# Recognition of Threonylcarbamoyl-AMP Synthase by a Helical Minibinder

A surface that mixes exposed hydrophobic groups with charged side chains poses a double problem: a partner must cover the former without stripping water from the latter and leaving them unpaired. The site examined here, on threonylcarbamoyl-AMP synthase from Pseudomonadota, was of this kind. A 64-residue minibinder met it with two helices and an N-terminal loop.

Target sequence: MAAVFPLRRALNALANDGVIAYATESVWGLGCDPWSAKAVNKLLEIKQRPWQKGLILIASDIAQLMPLLDQVTNEQRRLMQSRWPGPTTWLVPVSDQVPQWLRGEHETLAMRVSAHAGVRQLCNAWGGPLVSTSANRSGQPACKTALQVHLRLADEVDACLPGQVSGAKRPSEIIDLVSQRVMRAGS

Starting binder: VIDFSEEDKKKRAERNLEKMFEVMAEFKKTKKSMKKLVKKTIEAGKKLGLDDWLKNFELRFKNF

Predicted structure:
């Protein structure tokens, strides 16, 4: 659990189209307001990531993602929730009302409701989902410690929320909601 | 550690839900897709406990 002052700094950065660093289950992540094209563009620039690949949304509660779920049946929603909160990222079919800066060239959007206490604190305080991607530049290993974030990315990010990874060995698994195909294996 | 007030958390949740709706609504393709977005947004407001915001939001779409 982060102290009030660092958390307030992170929330202020998010509210001002900034990019933050924060710990997740296996690696540190970069995050921003998903509904700010300016913030997302800044994050993609830091990562040197093509927008076409799309991004992941992380949340503390499925209710924060509900407007994105208009293409999902009740049965599919229950299937998503059978793994959530947890280390599963679902590729969820979404309407073309979802901005391309989030979904890239895909007809799906990657989403996860995290069980990580620090992520849950952040999303609860922020009051919505965040963009989530590994804290690295393209082609480089993701940061696993706050010190690595400080040394590699501190001049690029607007705030760093103190915390620790929770010890997962691998990033979350990625499963396509419709086909149930595993696109990325978990631990 | 002193948590943020519940009112501050609600205000940020309202802001984020409103912004999410507004951005997605700009890309409306059909009346059907807009109705689905409104329905899911109402569901989100209920689950997040945003009663005052939801009352005003529902009035905007009363006859939609």
């Amino acid at each position: 659990m982060a102290a009030v002052f660092p958390l307030r700094r992170a929330l202020n950065a998010l509210a001002n189209d900034g990019v933050i660093a924060y710990a997740t289950e296996s690696v540190w992540g970069l995050g921003c307001d998903p509904w700010s094209a300016k913030a997302v563009n800044k994050l993609l620039e830091i990562k040197q990531r093509p927008w076409q690949k799309g991004l992941i949304l992380i949340a503390s509660d499925i209710a924060q993602l509900m407007p994105l779920l208009d293409q999902v049946t009740n049965e599919q929603r229950r299937l998503m929730q059978s793994r959530w909160p947890g280390p599963t990222t679902w590729l969820v079919p979404v309407s073309d009302q979802v901005p391309q800066w989030l979904r890239g060239e895909h007809e799906t959007l990657a989403m996860r409701v995290s069980a990580h206490a620090g992520v849950r604190q952040l999303c609860n305080a922020w009051g919505g989902p965040l963009v989530s991607t590994s804290a690295n530049r393209s082609g480089q290993p993701a940061c696993k410690t706050a010190l690595q974030v400080h040394l590699r990315l501190a001049d690029e990010v607007d705030a760093c929320l103190p915390g620790q990874v929770s010890g997962a060995k691998r990033p979350s698994e990625i499963i396509d909601l419709v086909s149930q195909r595993v696109m990325r294996a978990g631990s | 550690v002193i948590d943020f007030s519940e009112e501050d958390k609600k205000k940020r949740a309202e802001r984020n839900l409103e912004k999410m709706f507004e951005v997605m609504a700009e890309f409306k393709k059909t009346k059907k897709s807009m109705k689905k977005l409104v329905k899911k947004t109402i569901e989100a407001g209920k689950k997040l406990g945003l009663d005052d915001w939801l009352k005003n939001f529902e009035l905007r779409f009363k006859n939609f």

All structures and binding changes were computed predictions, not laboratory measurements. Each variant was made from, and compared with, the best design so far, called the reference.

## 1. A25K/K36A

Predicted affinity decreased with A25K/K36A. Binder Lys36, in the second helix, had rested against target Asp70, which alanine scarcely reached. Position 25 only grazed target Gln97 in either form. Removing a positive side chain beside a carboxylate was a plausible cost, although binder Arg12 also lost its hydrogen bond to the backbone of target Ala125.

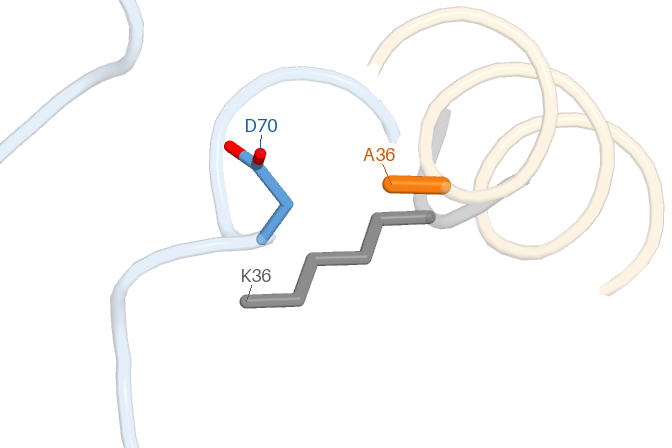
K36A beside target Asp70, with the old side chain gray, the new one orange and target residues blue. Only one of the repeated predictions is pictured each time, with dashes for its possible hydrogen bonds; the description keeps to bonds found in a majority of the models.

## 2. I2V/R15H

The calculation disfavored I2V/R15H. In the binder's N-terminal loop, Val2 met target Val4 more fully than isoleucine had, while His15 gave up arginine's marginal contacts with target Ala15 and Trp126. Binder Glu43 also left target Met66. These small changes offered no clear explanation.

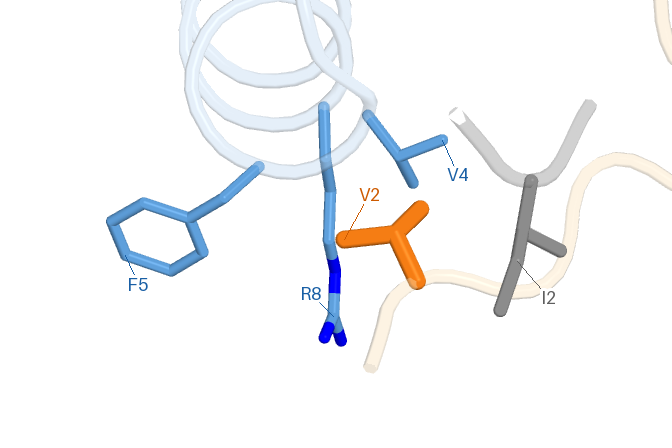
I2V near target Val4, Phe5 and Arg8, with the old binder laid onto the new pose.

## 3. R15W/N16F

R15W/N16F was computed to be strongly unfavorable. No reliable binding pose emerged, so only the old contacts could be interpreted. Binder Asn16, in the first helix, had lain against target Trp126, Gly127 and Gly128 and hydrogen-bonded to the Trp126 backbone. A phenyl ring could not supply that bond and may have been too bulky, but the neighboring tryptophan could also have contributed.

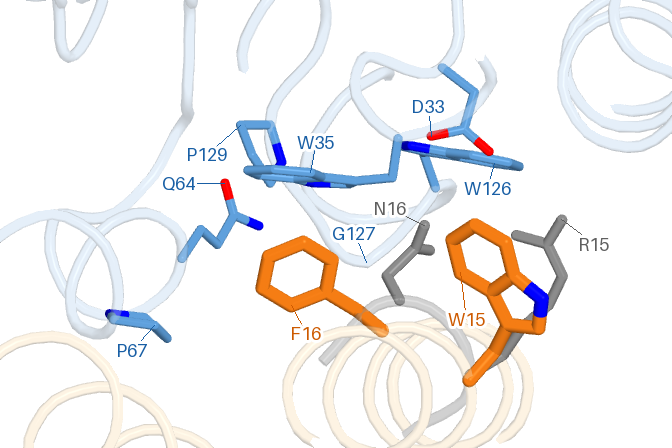
R15W/N16F laid onto the earlier design's pose, near target Trp35, Trp126 and Gly127.

## 4. K28L/A44P

With K28L/A44P, predicted affinity decreased sharply. The local contacts looked benign: binder Leu28 settled against target Gln97, and Pro44 retained alanine's partners, target Met66 and Pro67. Proline lacks the amide hydrogen needed within a helix, however, and may have distorted the second helix. Binder Met20 and Met24 each lost a hydrophobic contact as well.

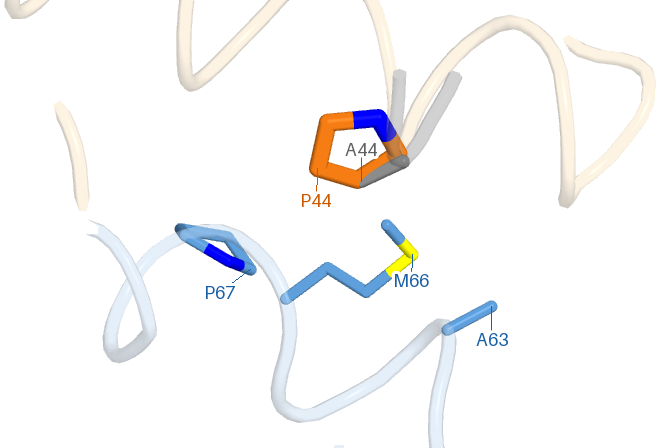
A44P facing target Ala63, Met66 and Pro67.

## 5. D3G/K40L

Predicted affinity increased with D3G/K40L, which became the reference. Binder Lys40 had lain across target Met66, Pro67 and Asp70, with its charge close to target Arg77. Leucine kept those three partners, added Leu69 and removed the like-charge pairing, probably a better match for this largely nonpolar patch. Gly3 merely lost aspartate's slight contact with target Val4, though its contribution was not isolated.

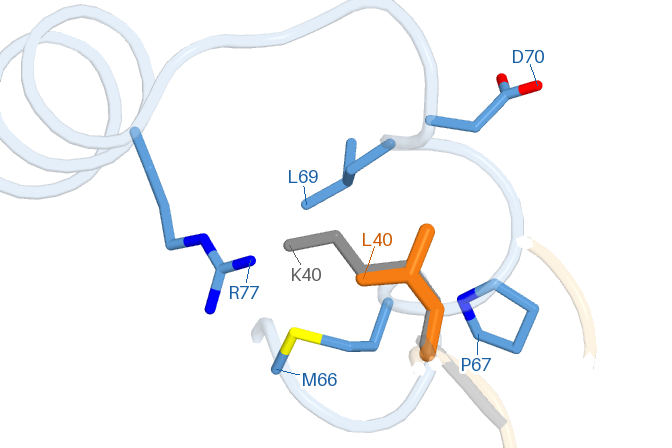
K40L among target Met66, Pro67, Leu69, Asp70 and Arg77.

## 6. F27Y/L40K

F27Y/L40K was disfavored by the calculation. Binder Tyr27 kept phenylalanine's contacts with target Gln97 and Pro99, adding Val98 and a hydrogen bond to the Gln100 backbone. The restored Lys40 touched everything leucine had, including target Leu69, but again approached Arg77. This suggested that charge mattered more than reach at position 40, although the tyrosine may have carried its own cost.

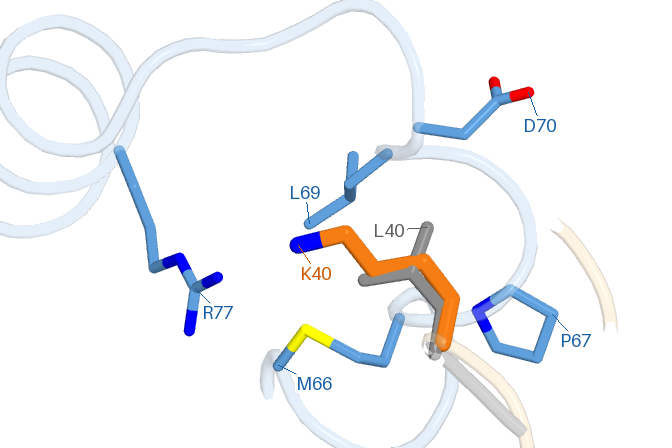
L40K near target Met66, Leu69, Asp70 and Arg77.

## 7. A13N/F27Y

A large decrease in predicted affinity followed A13N/F27Y. Binder Asn13 hydrogen-bonded to the backbone of target Gly127, which alanine had simply touched, and Tyr27 again bonded to the backbone of target Gln100. The binder shifted, however, and its Arg12, Asn16 and Met20 lost contact with target Trp126, Gly127 and Leu65, respectively. The new hydrogen bonds apparently could not compensate for the altered seating.

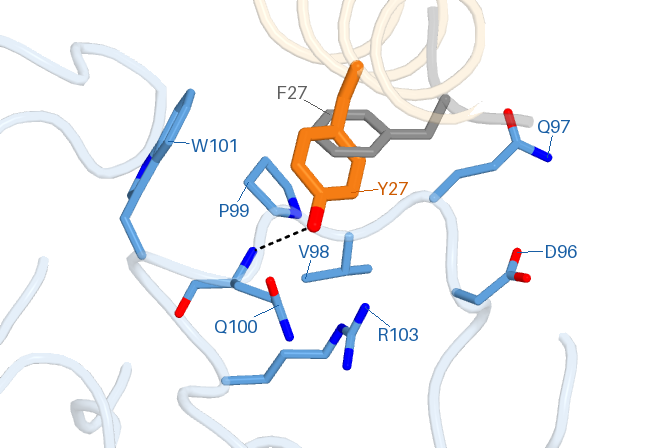
F27Y beside the target segment from Asp96 to Trp101.

## 8. A13L/K36R

A13L/K36R was computed to be roughly neutral and was not retained. Binder Leu13 lay against target Gly127 as alanine had. Arg36 formed a salt bridge with target Asp70 in place of lysine's hydrogen bond to that residue's backbone, perhaps exchanging one polar interaction for another of similar worth.

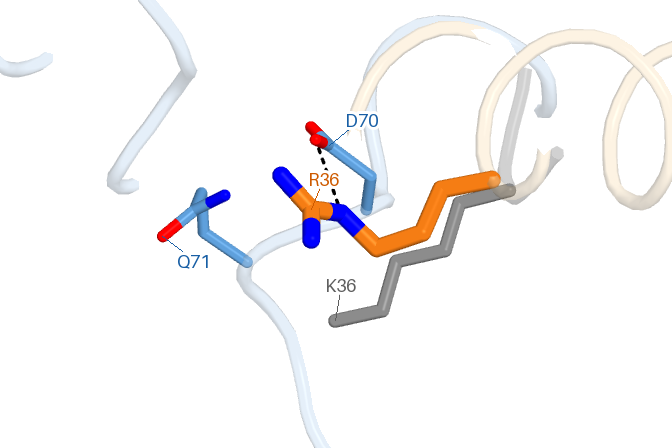
K36R beside target Asp70 and Gln71.

## 9. F4M/T41E

The calculation strongly disfavored F4M/T41E. Binder Phe4 had covered target Val4, Leu7, Arg8 and Leu11; methionine kept all but Val4. Glu41 lost threonine's glancing contact with target Pro67, and the binder moved, loosening the packing of its Met20 and Met24. Either the loss of the broad aromatic face or the new charge near a hydrophobic patch could have been responsible.

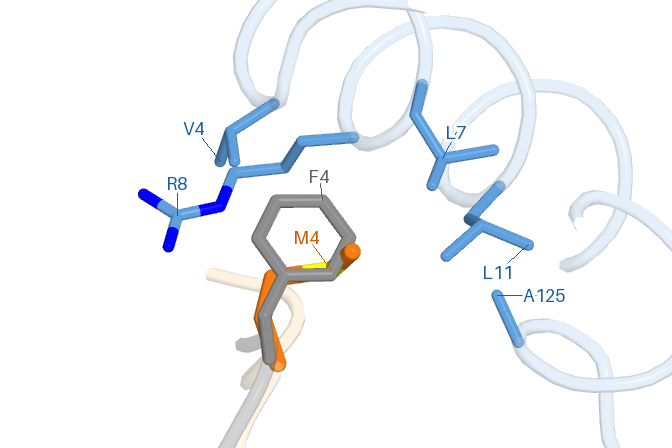
F4M against target Val4, Leu7, Arg8 and Leu11.

## 10. N16D/K19E

Predicted affinity decreased greatly for N16D/K19E, and the binder could not be placed with confidence. Its Lys19 had formed a salt bridge with target Asp33 and leaned on Trp35, so glutamate probably turned attraction into repulsion. Asp16, unlike asparagine, had no side-chain donor for the backbone of target Trp126. Both mutations were chemically suspect, and their effects could not be separated.

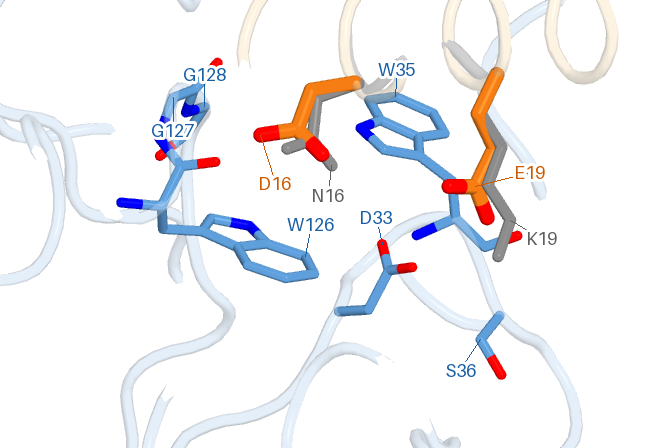
N16D/K19E laid onto the earlier design's pose, near target Asp33, Trp35 and Trp126.

## 11. T41V/L48F

T41V/L48F was computed to be unfavorable. Both side chains gained contact: binder Val41 engaged target Pro67 more fully, and Phe48 extended from target Ala63 to Gln64. Meanwhile, binder Arg12, Ala13 and Ala44 lost their packing against target Trp126, Gly127 and Pro67, respectively. The local gains seemed to come at the expense of fit elsewhere.

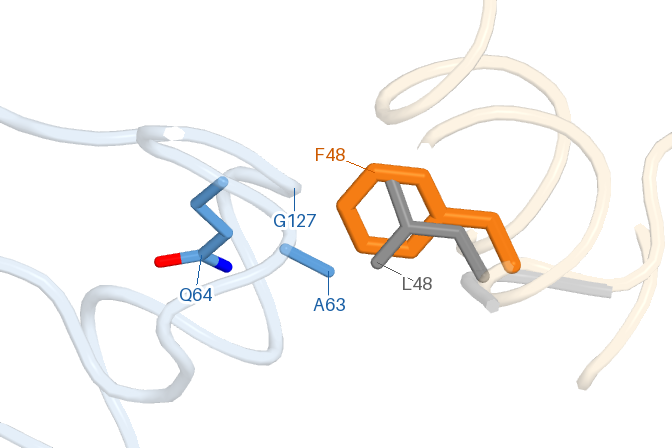
L48F near target Ala63, Gln64 and Gly127.

## 12. L17R/V23R

L17R/V23R was heavily disfavored by the calculation. Binder Val23 had nestled against target Trp35 and Trp101. Arginine stayed on Trp35 and bonded to its backbone but abandoned Trp101, while Arg17 lost leucine's faint contact with target Pro67. The whole pose moved, suggesting that long, charged side chains suited this nonpolar part of the first helix poorly.

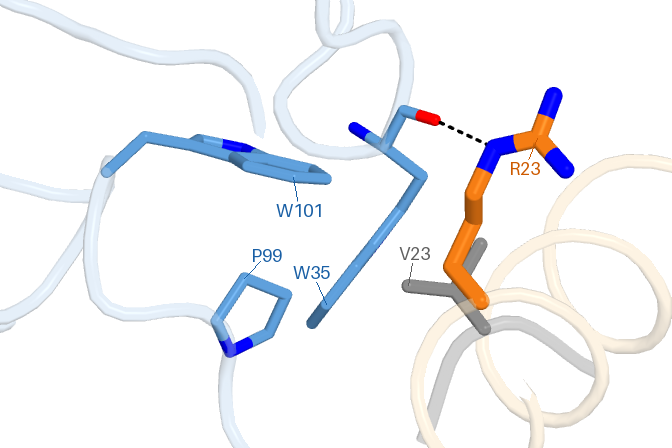
V23R beside target Trp35, Pro99 and Trp101.

## 13. R12K/L40A

Predicted affinity decreased for R12K/L40A. Binder Arg12 had contacted target Ala125 and Trp126, hydrogen-bonding to the Ala125 backbone, whereas lysine only skimmed the region. Ala40 retained just target Pro67 from the patch that leucine had covered. Both mutations thinned the interface, and either could have explained the result.

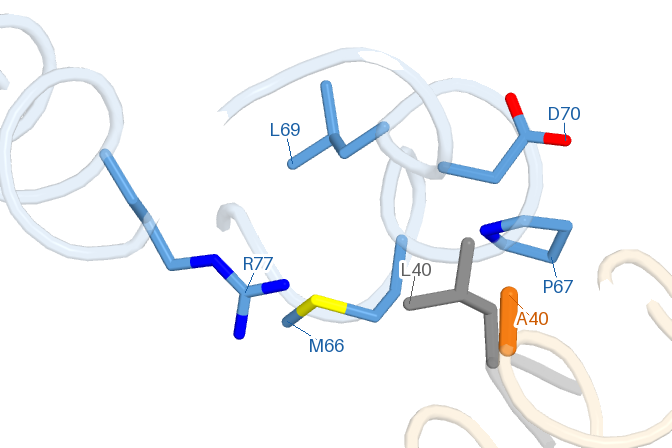
L40A facing target Met66, Pro67, Leu69 and Asp70.

## 14. V1W/E43D

V1W/E43D left predicted affinity essentially unchanged, and the reference stood. Binder Trp1 made less contact with target Val4 than valine had. The shorter Asp43 lost glutamate's salt bridge to target Arg77 and most of its contact with Met66. That bridge was perhaps worth little, as is common for exposed ion pairs, unless the two mutations offset each other.

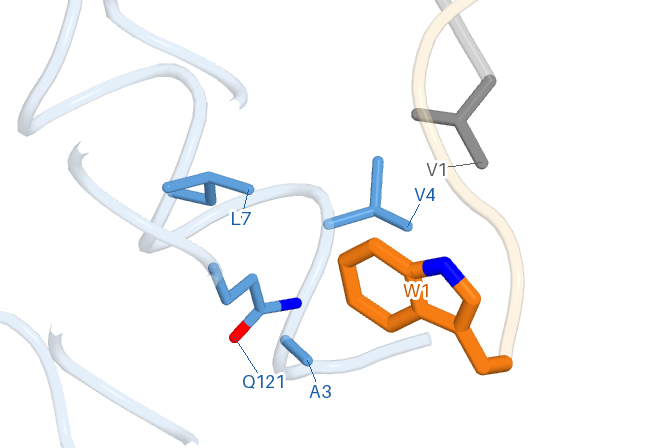
V1W near target Ala3, Val4 and Leu7, with the old binder laid onto the new pose.

## 15. F27H/A44L

F27H/A44L was computed to be highly unfavorable. Binder His27 kept phenylalanine's partners, target Gln97 and Pro99, while Leu44 stayed on target Pro67 but traded Met66 for Ala63. Despite new contacts elsewhere, binder Ala13 and Asn16 both left target Gly127, and Met20 left target Leu65. The larger residue at position 44 may have acted as a wedge, although a cost from histidine could not be excluded.

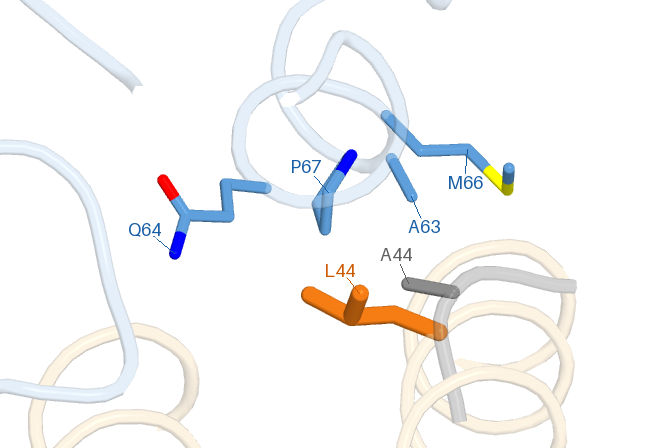
A44L against target Ala63, Gln64, Met66 and Pro67.

## 16. F27R/K28Y

The calculation favored F27R/K28Y, which became the reference. Binder Arg27 preserved the contacts with target Gln97 and Pro99, so these did not require a ring. In the adjoining loop, Tyr28 lay against Gln97, which lysine had only brushed, and binder Val23 gained target Pro99, although Arg12 lost target Trp126. Fuller coverage of this target loop was a likely benefit, but neither mutation could be credited alone.

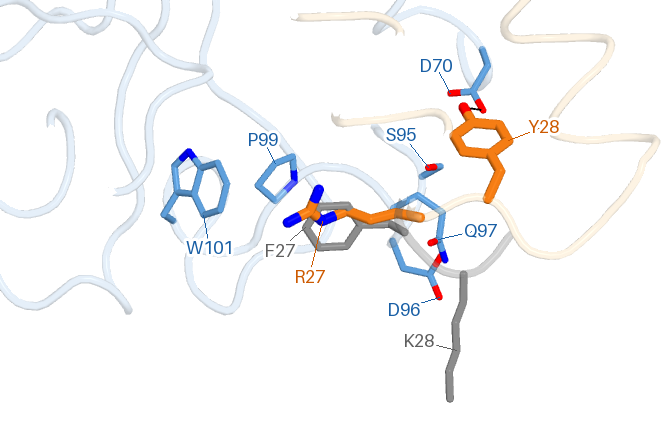
F27R/K28Y beside target Asp96, Gln97, Pro99 and Trp101.

## The resulting design

Variant 16 was the best design overall. It carried D3G/F27R/K28Y/K40L, had a confidently modelled interface and was favored over the starting binder by the calculation.

Final binder: VIGFSEEDKKKRAERNLEKMFEVMAERYKTKKSMKKLVKLTIEAGKKLGLDDWLKNFELRFKNF

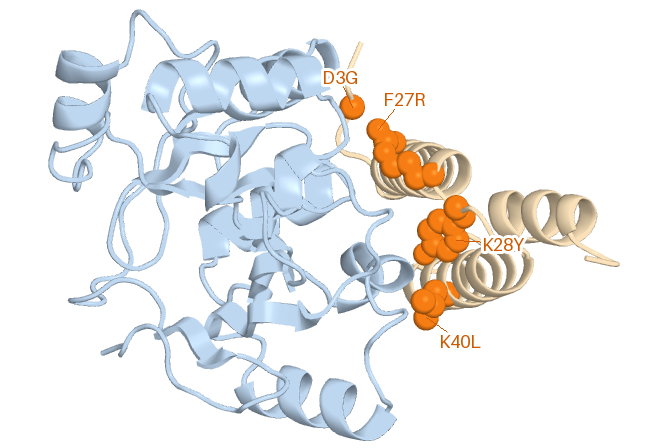
The final complex, with the target pale blue, the binder pale orange and side chains that differ from the start as orange spheres.

## What the predictions favored at this site

Because mutations came in pairs, preferences at single positions remained inferences. The favored designs had a nonpolar center: binder Met20, Val23 and Met24 together covered target Trp35, Pro67, Leu68 and Trp101, though the methionines were never varied. On the second helix, the predictions favored a sizable uncharged side chain, leucine, at position 40 near target Arg77, and a small, helix-compatible alanine at position 44. At the flanks, binder Phe4 covered the target's N-terminal helix, and the Arg27/Tyr28 pair covered the loop around target Gln97.

The favored designs also kept three polar anchors: binder Arg12 and Asn16 for the backbone of target Ala125 and Trp126, and binder Lys19 for target Asp33. The predictions argued against replacing these, against proline or bulk at position 44, and against new charges at positions 17, 23 and 41. Extra hydrogen bonds were a poor bargain when they came with a displaced binder and looser central packing.